The target was a DUF6879 domain-containing protein from Streptomycetaceae.

Target sequence: MARGVAVRRARVVSEPVSEYIRWEHYVTQANVTAGEEVRWLPRRRATSIPLPGNDFWLFDGALLRVHHFSGDGAVVEDEITADPEAVKLCSAAFEAVWDRAIPHHLYKI

Starting minibinder sequence: MNVLDAYKELKEIFPEGNEDFIFNLLAIFFTQEEVDEKFLEATEQILKAYGFDTKESQEKFIEFFEKNQ

Backbone model:
Amino acid sequence: MARGVAVRRARVVSEPVSEYIRWEHYVTQANVTAGEEVRWLPRRRATSIPLPGNDFWLFDGALLRVHHFSGDGAVVEDEITADPEAVKLCSAAFEAVWDRAIPHHLYKI
Amino acid sequence: MNVLDAYKELKEIFPEGNEDFIFNLLAIFFTQEEVDEKFLEATEQILKAYGFDTKESQEKFIEFFEKNQ
């Protein structure tokens, strides 16, 4: 990774995916090509994981973005934190999602 | 430059950009080492997707990238 920052993104999505998520999947290829690791997890496969939000972005294990969506798909809150205890807790959820999630190029929608 | 500082600077450069746009640019910034064809292609695709498809927007992001090497 450039600059020593690993960038991994995991997105938990409800199926059938919304038009917005379908568009985001298409656009995200640009970031994957640029070296970001992106995976997708259908919500049905995440029922055993306590999730702090629907989207996770983990930068070098030190900074975390968590998306919180309302039931209609609007973003309710973006949480951006470098607090070590919050990062540690959310990183565990992130890794659980990551281990089950489907790599971008294999997630067909 | 840490991710929070980079985020704040990009938000100042693109105040009308939504959070997905800003974080997609951040991912390019942290994963790329130089302004080459790969960098330019990824940047162009993200700028176009989010409605920032102008020479000025591209130049602003390149300037940000080079300034913070």

All structures were modelled, and every binding outcome is a prediction drawn from them, not a measurement.

Round 1 introduced F65->W into the starting binder, which served as the first template, and predicted target binding was preserved. Neither phenylalanine nor tryptophan made a lasting contact from this position in helix 4, so the larger ring apparently had little to offer. The template kept F65.

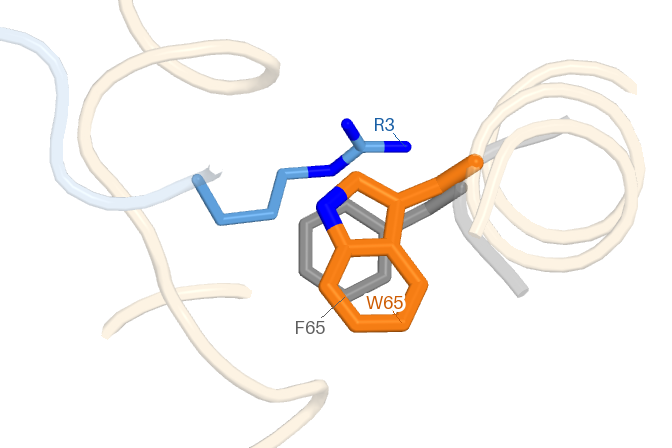
F65->W is shown with target R3, with the old side chain in gray, the new one in orange and the target in blue. Only one of the repeated predictions is pictured each time, with dashes for its possible hydrogen bonds; only those that persist from model to model count as bonds in the text.

In round 2, the variant with F30->Y and E33->I was predicted to engage the target more strongly than the template did. In helix 2, F30 had rested against target R3, V5 and F59. Tyrosine kept V5 and F59, reached target A2, and formed main-chain hydrogen bonds with target G4 and V5. In the following loop, position 33 shifted from target A2 to R3. A better fit along the target's N-terminal segment may explain the gain, although neither replacement could be credited alone. Both entered the template.

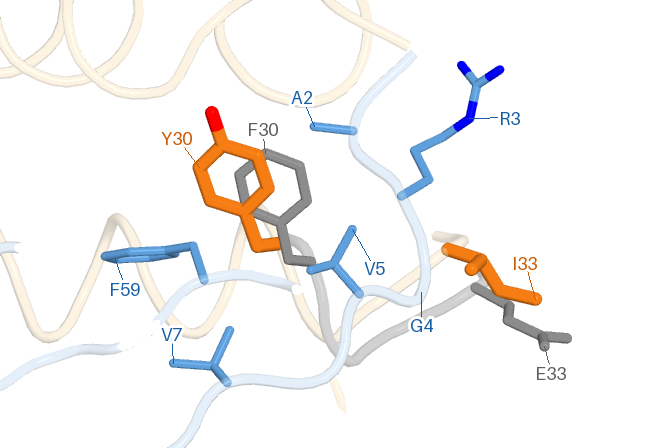
F30->Y and E33->I are shown with target A2, R3, G4, V5, V7 and F59.

Round 3 placed N18->M and K38->Y in the template, and in the model they seemed highly unfavorable to binding. Loop residue N18 had hydrogen-bonded to target Y20, which methionine only grazed. In helix 3, K38 had lain against target A34, whereas tyrosine merely brushed target T33. Each replacement traded a defined contact for a marginal one, and either could have caused the loss. Neither was kept.

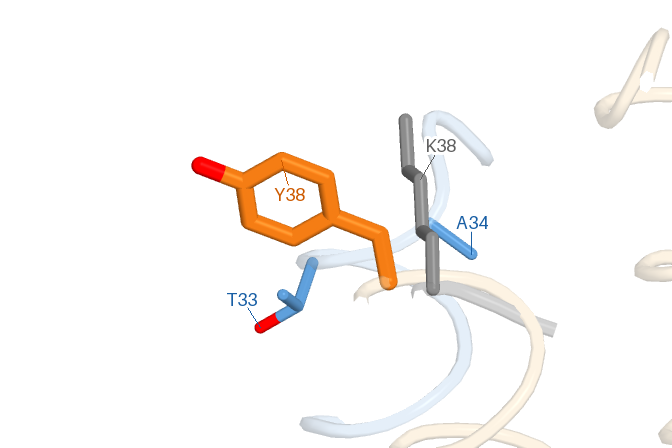
K38->Y is shown with target T33 and A34.

Round 4 produced the mutant A42->V, and predicted binding was enhanced. From helix 3, alanine had scarcely reached target A30 and A34. Valine, with two more methyl groups, settled against both and against target T33. It probably filled spare room between the binder and target helices, burying nonpolar surface. V42 joined the template.

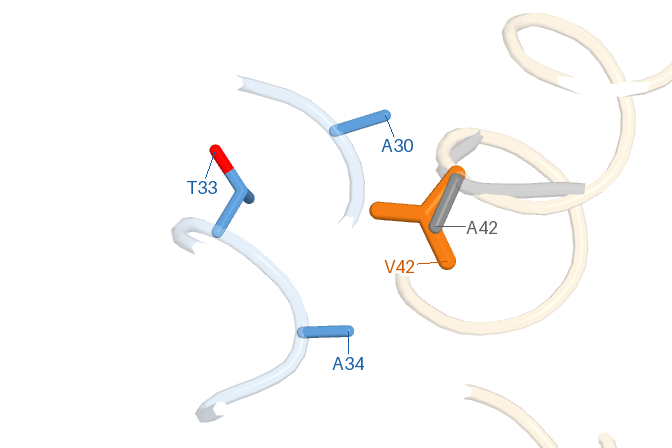
A42->V is shown with target A30, T33 and A34.

The Q45->I variant of round 5 was predicted to engage the target about as strongly as the template did. Glutamine and isoleucine both leaned on target A30 from helix 3, so the more hydrophobic side chain found no new partner. Q45 stayed.

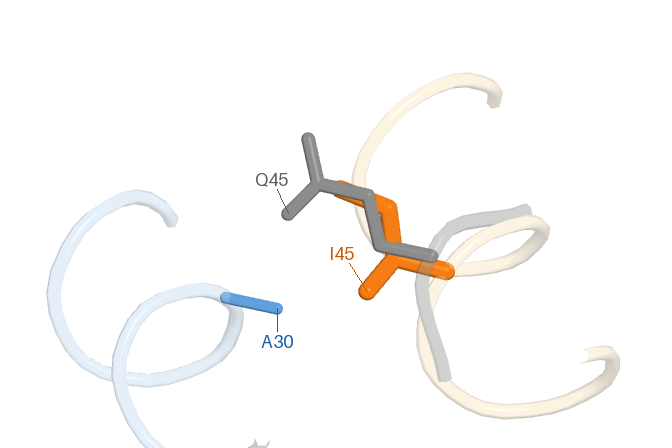
Q45->I is shown with target A30.

In round 6, M1->W seemed inconsequential for modelled binding. The binder's first residue had touched the target's own M1, while tryptophan found no stable contact. Chain ends are often mobile, which may explain the indifference. The hydrogen bond from binder T31 to the backbone of target A34 also disappeared without evident cost. The template was unchanged.

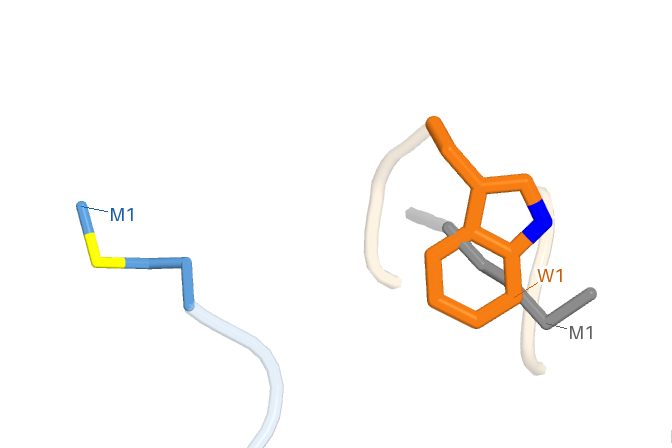
The binder's M1->W is shown with target M1.

Round 7 gave the mutant T31->P, and predicted binding was greatly diminished. At the end of helix 2, threonine had contacted target V7 and E36 and hydrogen-bonded to the backbone of target A34. Proline met target V7 and G35 without that bond, and binder N18, N24 and Y30 lost hydrogen bonds as well. Since the A34 bond had looked dispensable in round 6, a likelier cause was distortion of the helix by proline, which has a constrained backbone and no amide hydrogen. T31 was retained.

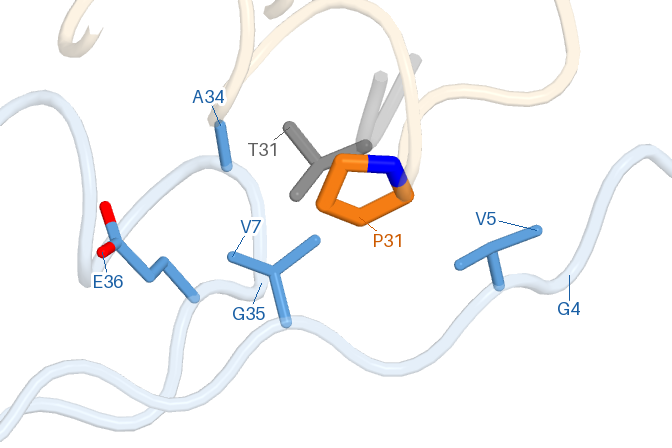
T31->P is shown with target G4, V5, V7, A34, G35 and E36.

In round 8, the variant carrying I28->N and K38->L was predicted to engage the target less strongly than the template did. Position 28, in helix 2, only skimmed the target near N31 with either side chain. K38 had contacted target T33 and A34 and hydrogen-bonded to the T33 backbone, whereas leucine hardly reached T33. That loss may have mattered, as may asparagine's poor helix-forming tendency. The pair was dropped.

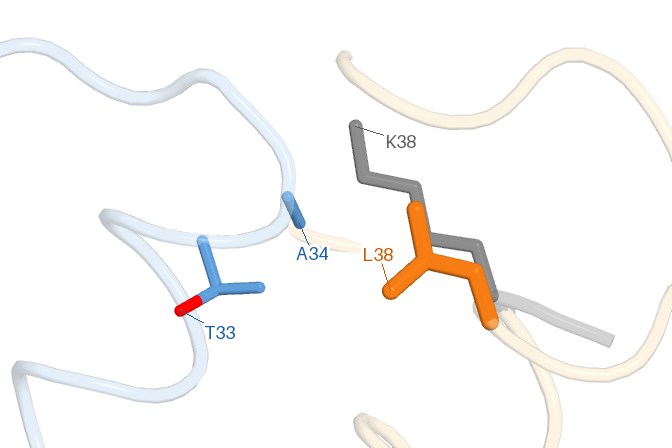
K38->L is shown with target T33 and A34.

Round 9 placed A49->V in the template, where it appeared severely unfavorable to predicted binding. Alanine in helix 3 had sat against target V27. The valine variant could not be placed reliably on the target, so no new contacts could be read. Possibly the site had no room for a branched side chain. A49 remained.

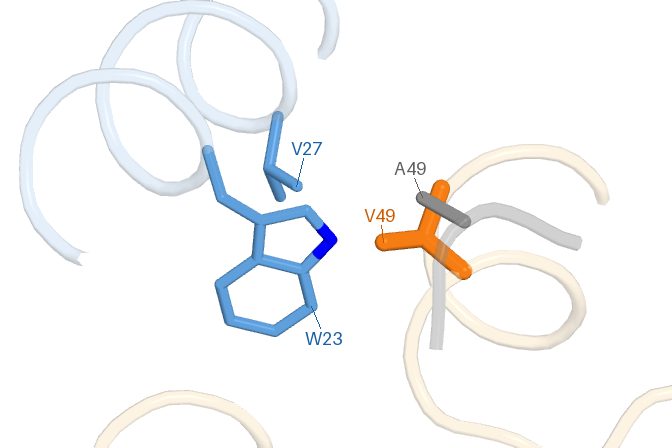
A49->V is shown with target W23 and V27.

Round 10 combined F23->M and T31->V, and the mutant's computed binding was enhanced. In helix 2, F23 had contacted target W57, R65 and I80; flexible methionine kept these and added target F59. Valine gave up threonine's hydrogen bond but fitted against target V7, A34 and G35. Binder A27 and I28 gained contact with target E36 and N31, respectively, while K38 lost its hold on the target. Better nonpolar fit plausibly outweighed the lost hydrogen bonds, though the share of each replacement was unknown. Both were carried forward.

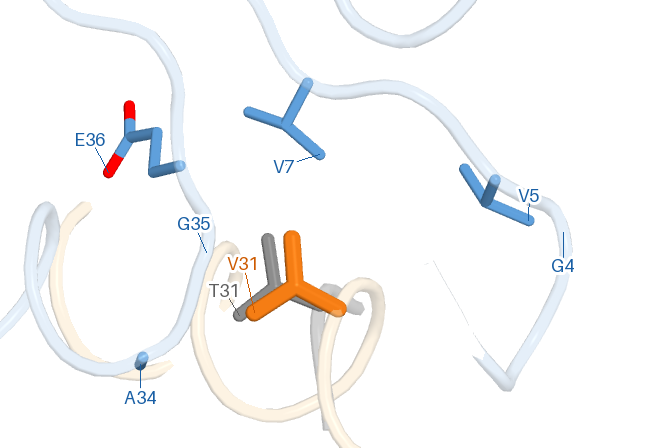
T31->V is shown with target G4, V5, V7, A34, G35 and E36.

The round 11 variant, with L4->A and E66->K, was expected to engage the target about as strongly as the template did. Shortening L4 in helix 1 removed its contact with target I80, and position 66 in helix 4 had no steady partner with either charge. The salt bridge from binder D20 to target R65 also lapsed. These contacts appeared to be secondary, and the template stood.

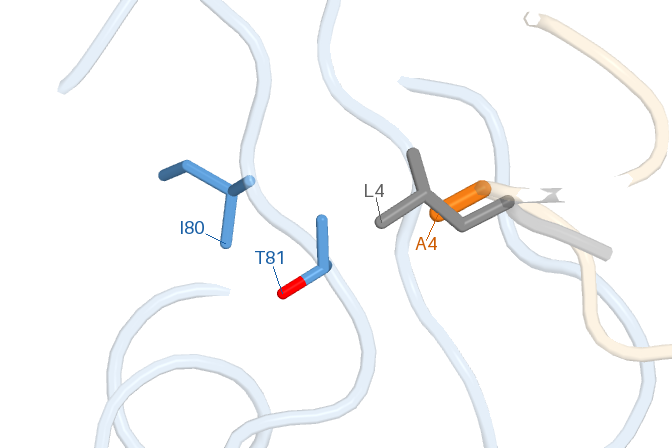
L4->A is shown with target I80 and T81.

In round 12, I28->K and Q32->Y together seemed strongly unfavorable to modelled binding. Lysine left target N31 for A34 and formed a salt bridge with target E36. In the loop, tyrosine stayed against target A34 but lacked glutamine's hydrogen bond to its backbone. Binder N24 also lost its bonds to target R9 and E24, and its bond to N31 was rearranged. The new salt bridge apparently could not repay the disturbance of this polar network. Both replacements were discarded.

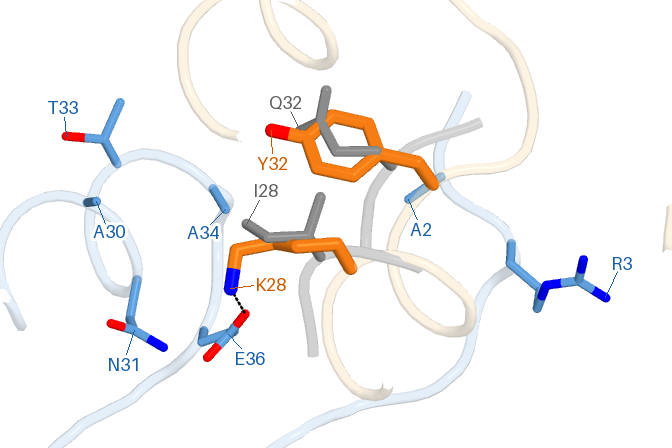
I28->K and Q32->Y are shown with target residues including N31, A34 and E36.

Round 13 paired V42->A with Q69->M, and predicted binding was preserved. The return to alanine loosened contact with target A30, T33 and A34. At the binder's C-terminus, methionine lay against target R3 as glutamine had, and binder F65 now reached R3 too. Given round 4, either the second replacement compensated or valine mattered less in this template. V42 and Q69 were kept.

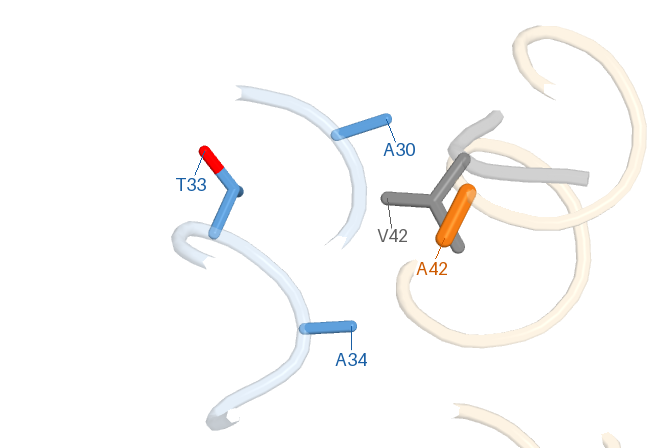
V42->A is shown with target A30, T33 and A34.

In round 14, the Y7->R variant was computed to engage the target about as well as the template did. Tyrosine in helix 1 had rested on target I80, whereas arginine only grazed target L64. The bridge between binder D20 and target R65 was again lost. The aromatic contact thus looked dispensable, but Y7 stayed in the template.

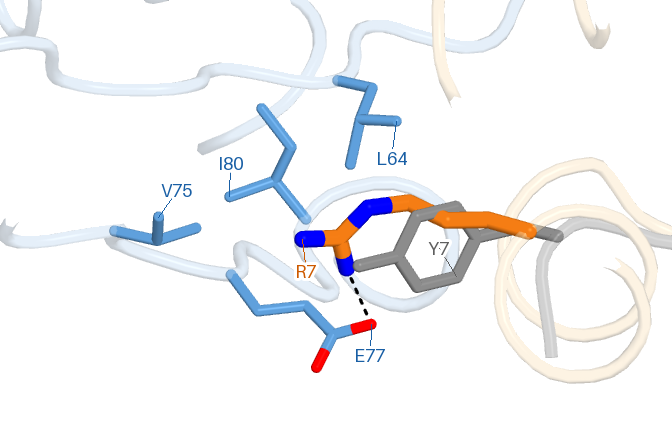
Y7->R is shown with target L64, V75, E77 and I80.

Round 15 placed Q45->A in the template, and it seemed to matter little for predicted binding. Alanine retained only a trace of glutamine's contact with target A30. Together with round 5, this suggested that position 45 contributed little despite touching the target. The replacement was not adopted.

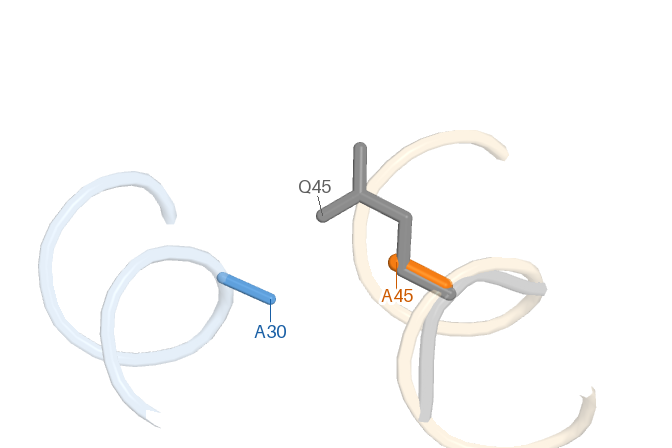
Q45->A is shown with target A30.

Round 16 made the mutant with L4->M and D20->Y, and modelled binding was preserved. Methionine kept leucine's contact with target I80. In helix 2, D20 had formed salt bridges with target R11 and R65 and a hydrogen bond with target Y20, but lay near the like charges of target E24 and D55. Tyrosine instead spread across target R11, E24, D55, W57 and H67, hydrogen-bonding to D55 and H67. Added surface and relief of repulsion may have balanced the lost salt bridges. The template did not change.

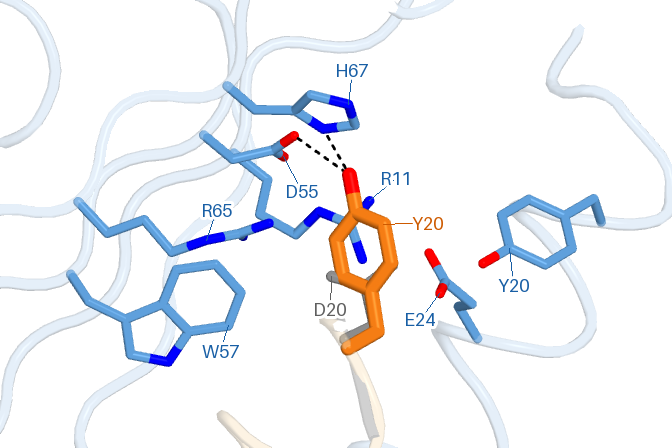
The binder's D20->Y is shown with target R11, Y20, E24, D55, W57, R65 and H67.

In round 17, the variant with Y7->D and Q69->Y was predicted to engage the target less strongly than the template did. Aspartate gave up contact with target I80 and paired with target R65, which lost its bridge to binder D20. It also lay close to target E77. Position 69 stayed against target R3. Exchanging one salt bridge for another while adding repulsion may have caused the decline, though Y69 could not be excluded. Neither replacement was kept.

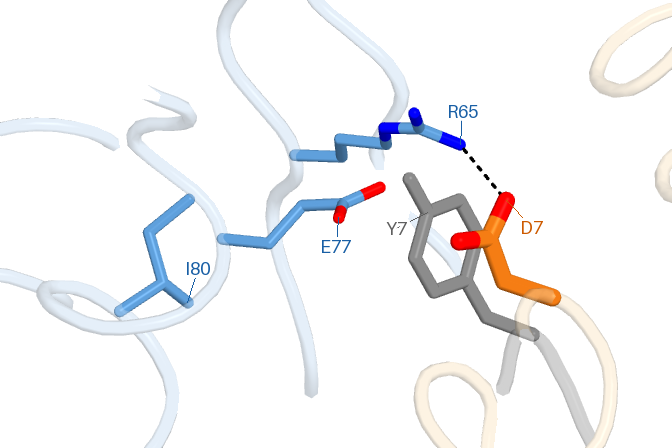
Y7->D is shown with target R65, E77 and I80.

The best design was therefore the template from round 10, carrying F23->M, F30->Y, T31->V, E33->I and A42->V. Its interface was modelled with confidence, and it was predicted to bind far better than the starting binder.

Final sequence: MNVLDAYKELKEIFPEGNEDFIMNLLAIFYVQIEVDEKFLEVTEQILKAYGFDTKESQEKFIEFFEKNQ

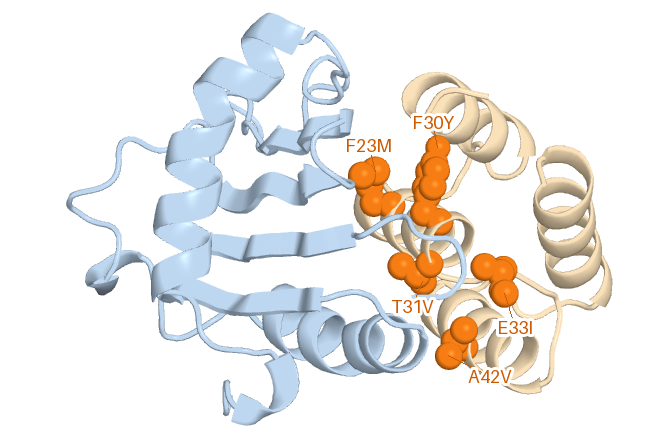
The final complex is shown with the target in pale blue, the binder in pale orange and the replaced side chains as orange spheres.

Overall, the predictions favored close nonpolar fit along binder helices 2 and 3. In helix 2, this meant methionine at 23 against target W57, F59, R65 and I80, tyrosine at 30 against target V5 and F59, and valine at 31 against target V7, A34 and G35, followed by loop isoleucine at 33 beside target R3. These were favored as pairs, 23 with 31 and 30 with 33, and the main-chain bonds first seen with Y30 did not persist in the final model. In helix 3, the preferred size depended on the site: valine at 42 suited target A30, T33 and A34, at least when introduced, while alanine was preferred at 49, opposite target V27.

The predictions also favored keeping the binder's hydrogen-bonding residues N18, N24 and Q32, along with I28 and K38, although that evidence was indirect or came from paired replacements. Binder positions 1, 4, 45, 65 and 66 tolerated the changes tried, as did position 20 with tyrosine and position 7 with arginine. The changes to avoid were proline at 31, valine at 49, those that disturbed the polar network around target R9, N31 and A34, and probably an acidic residue at 7, near target E77.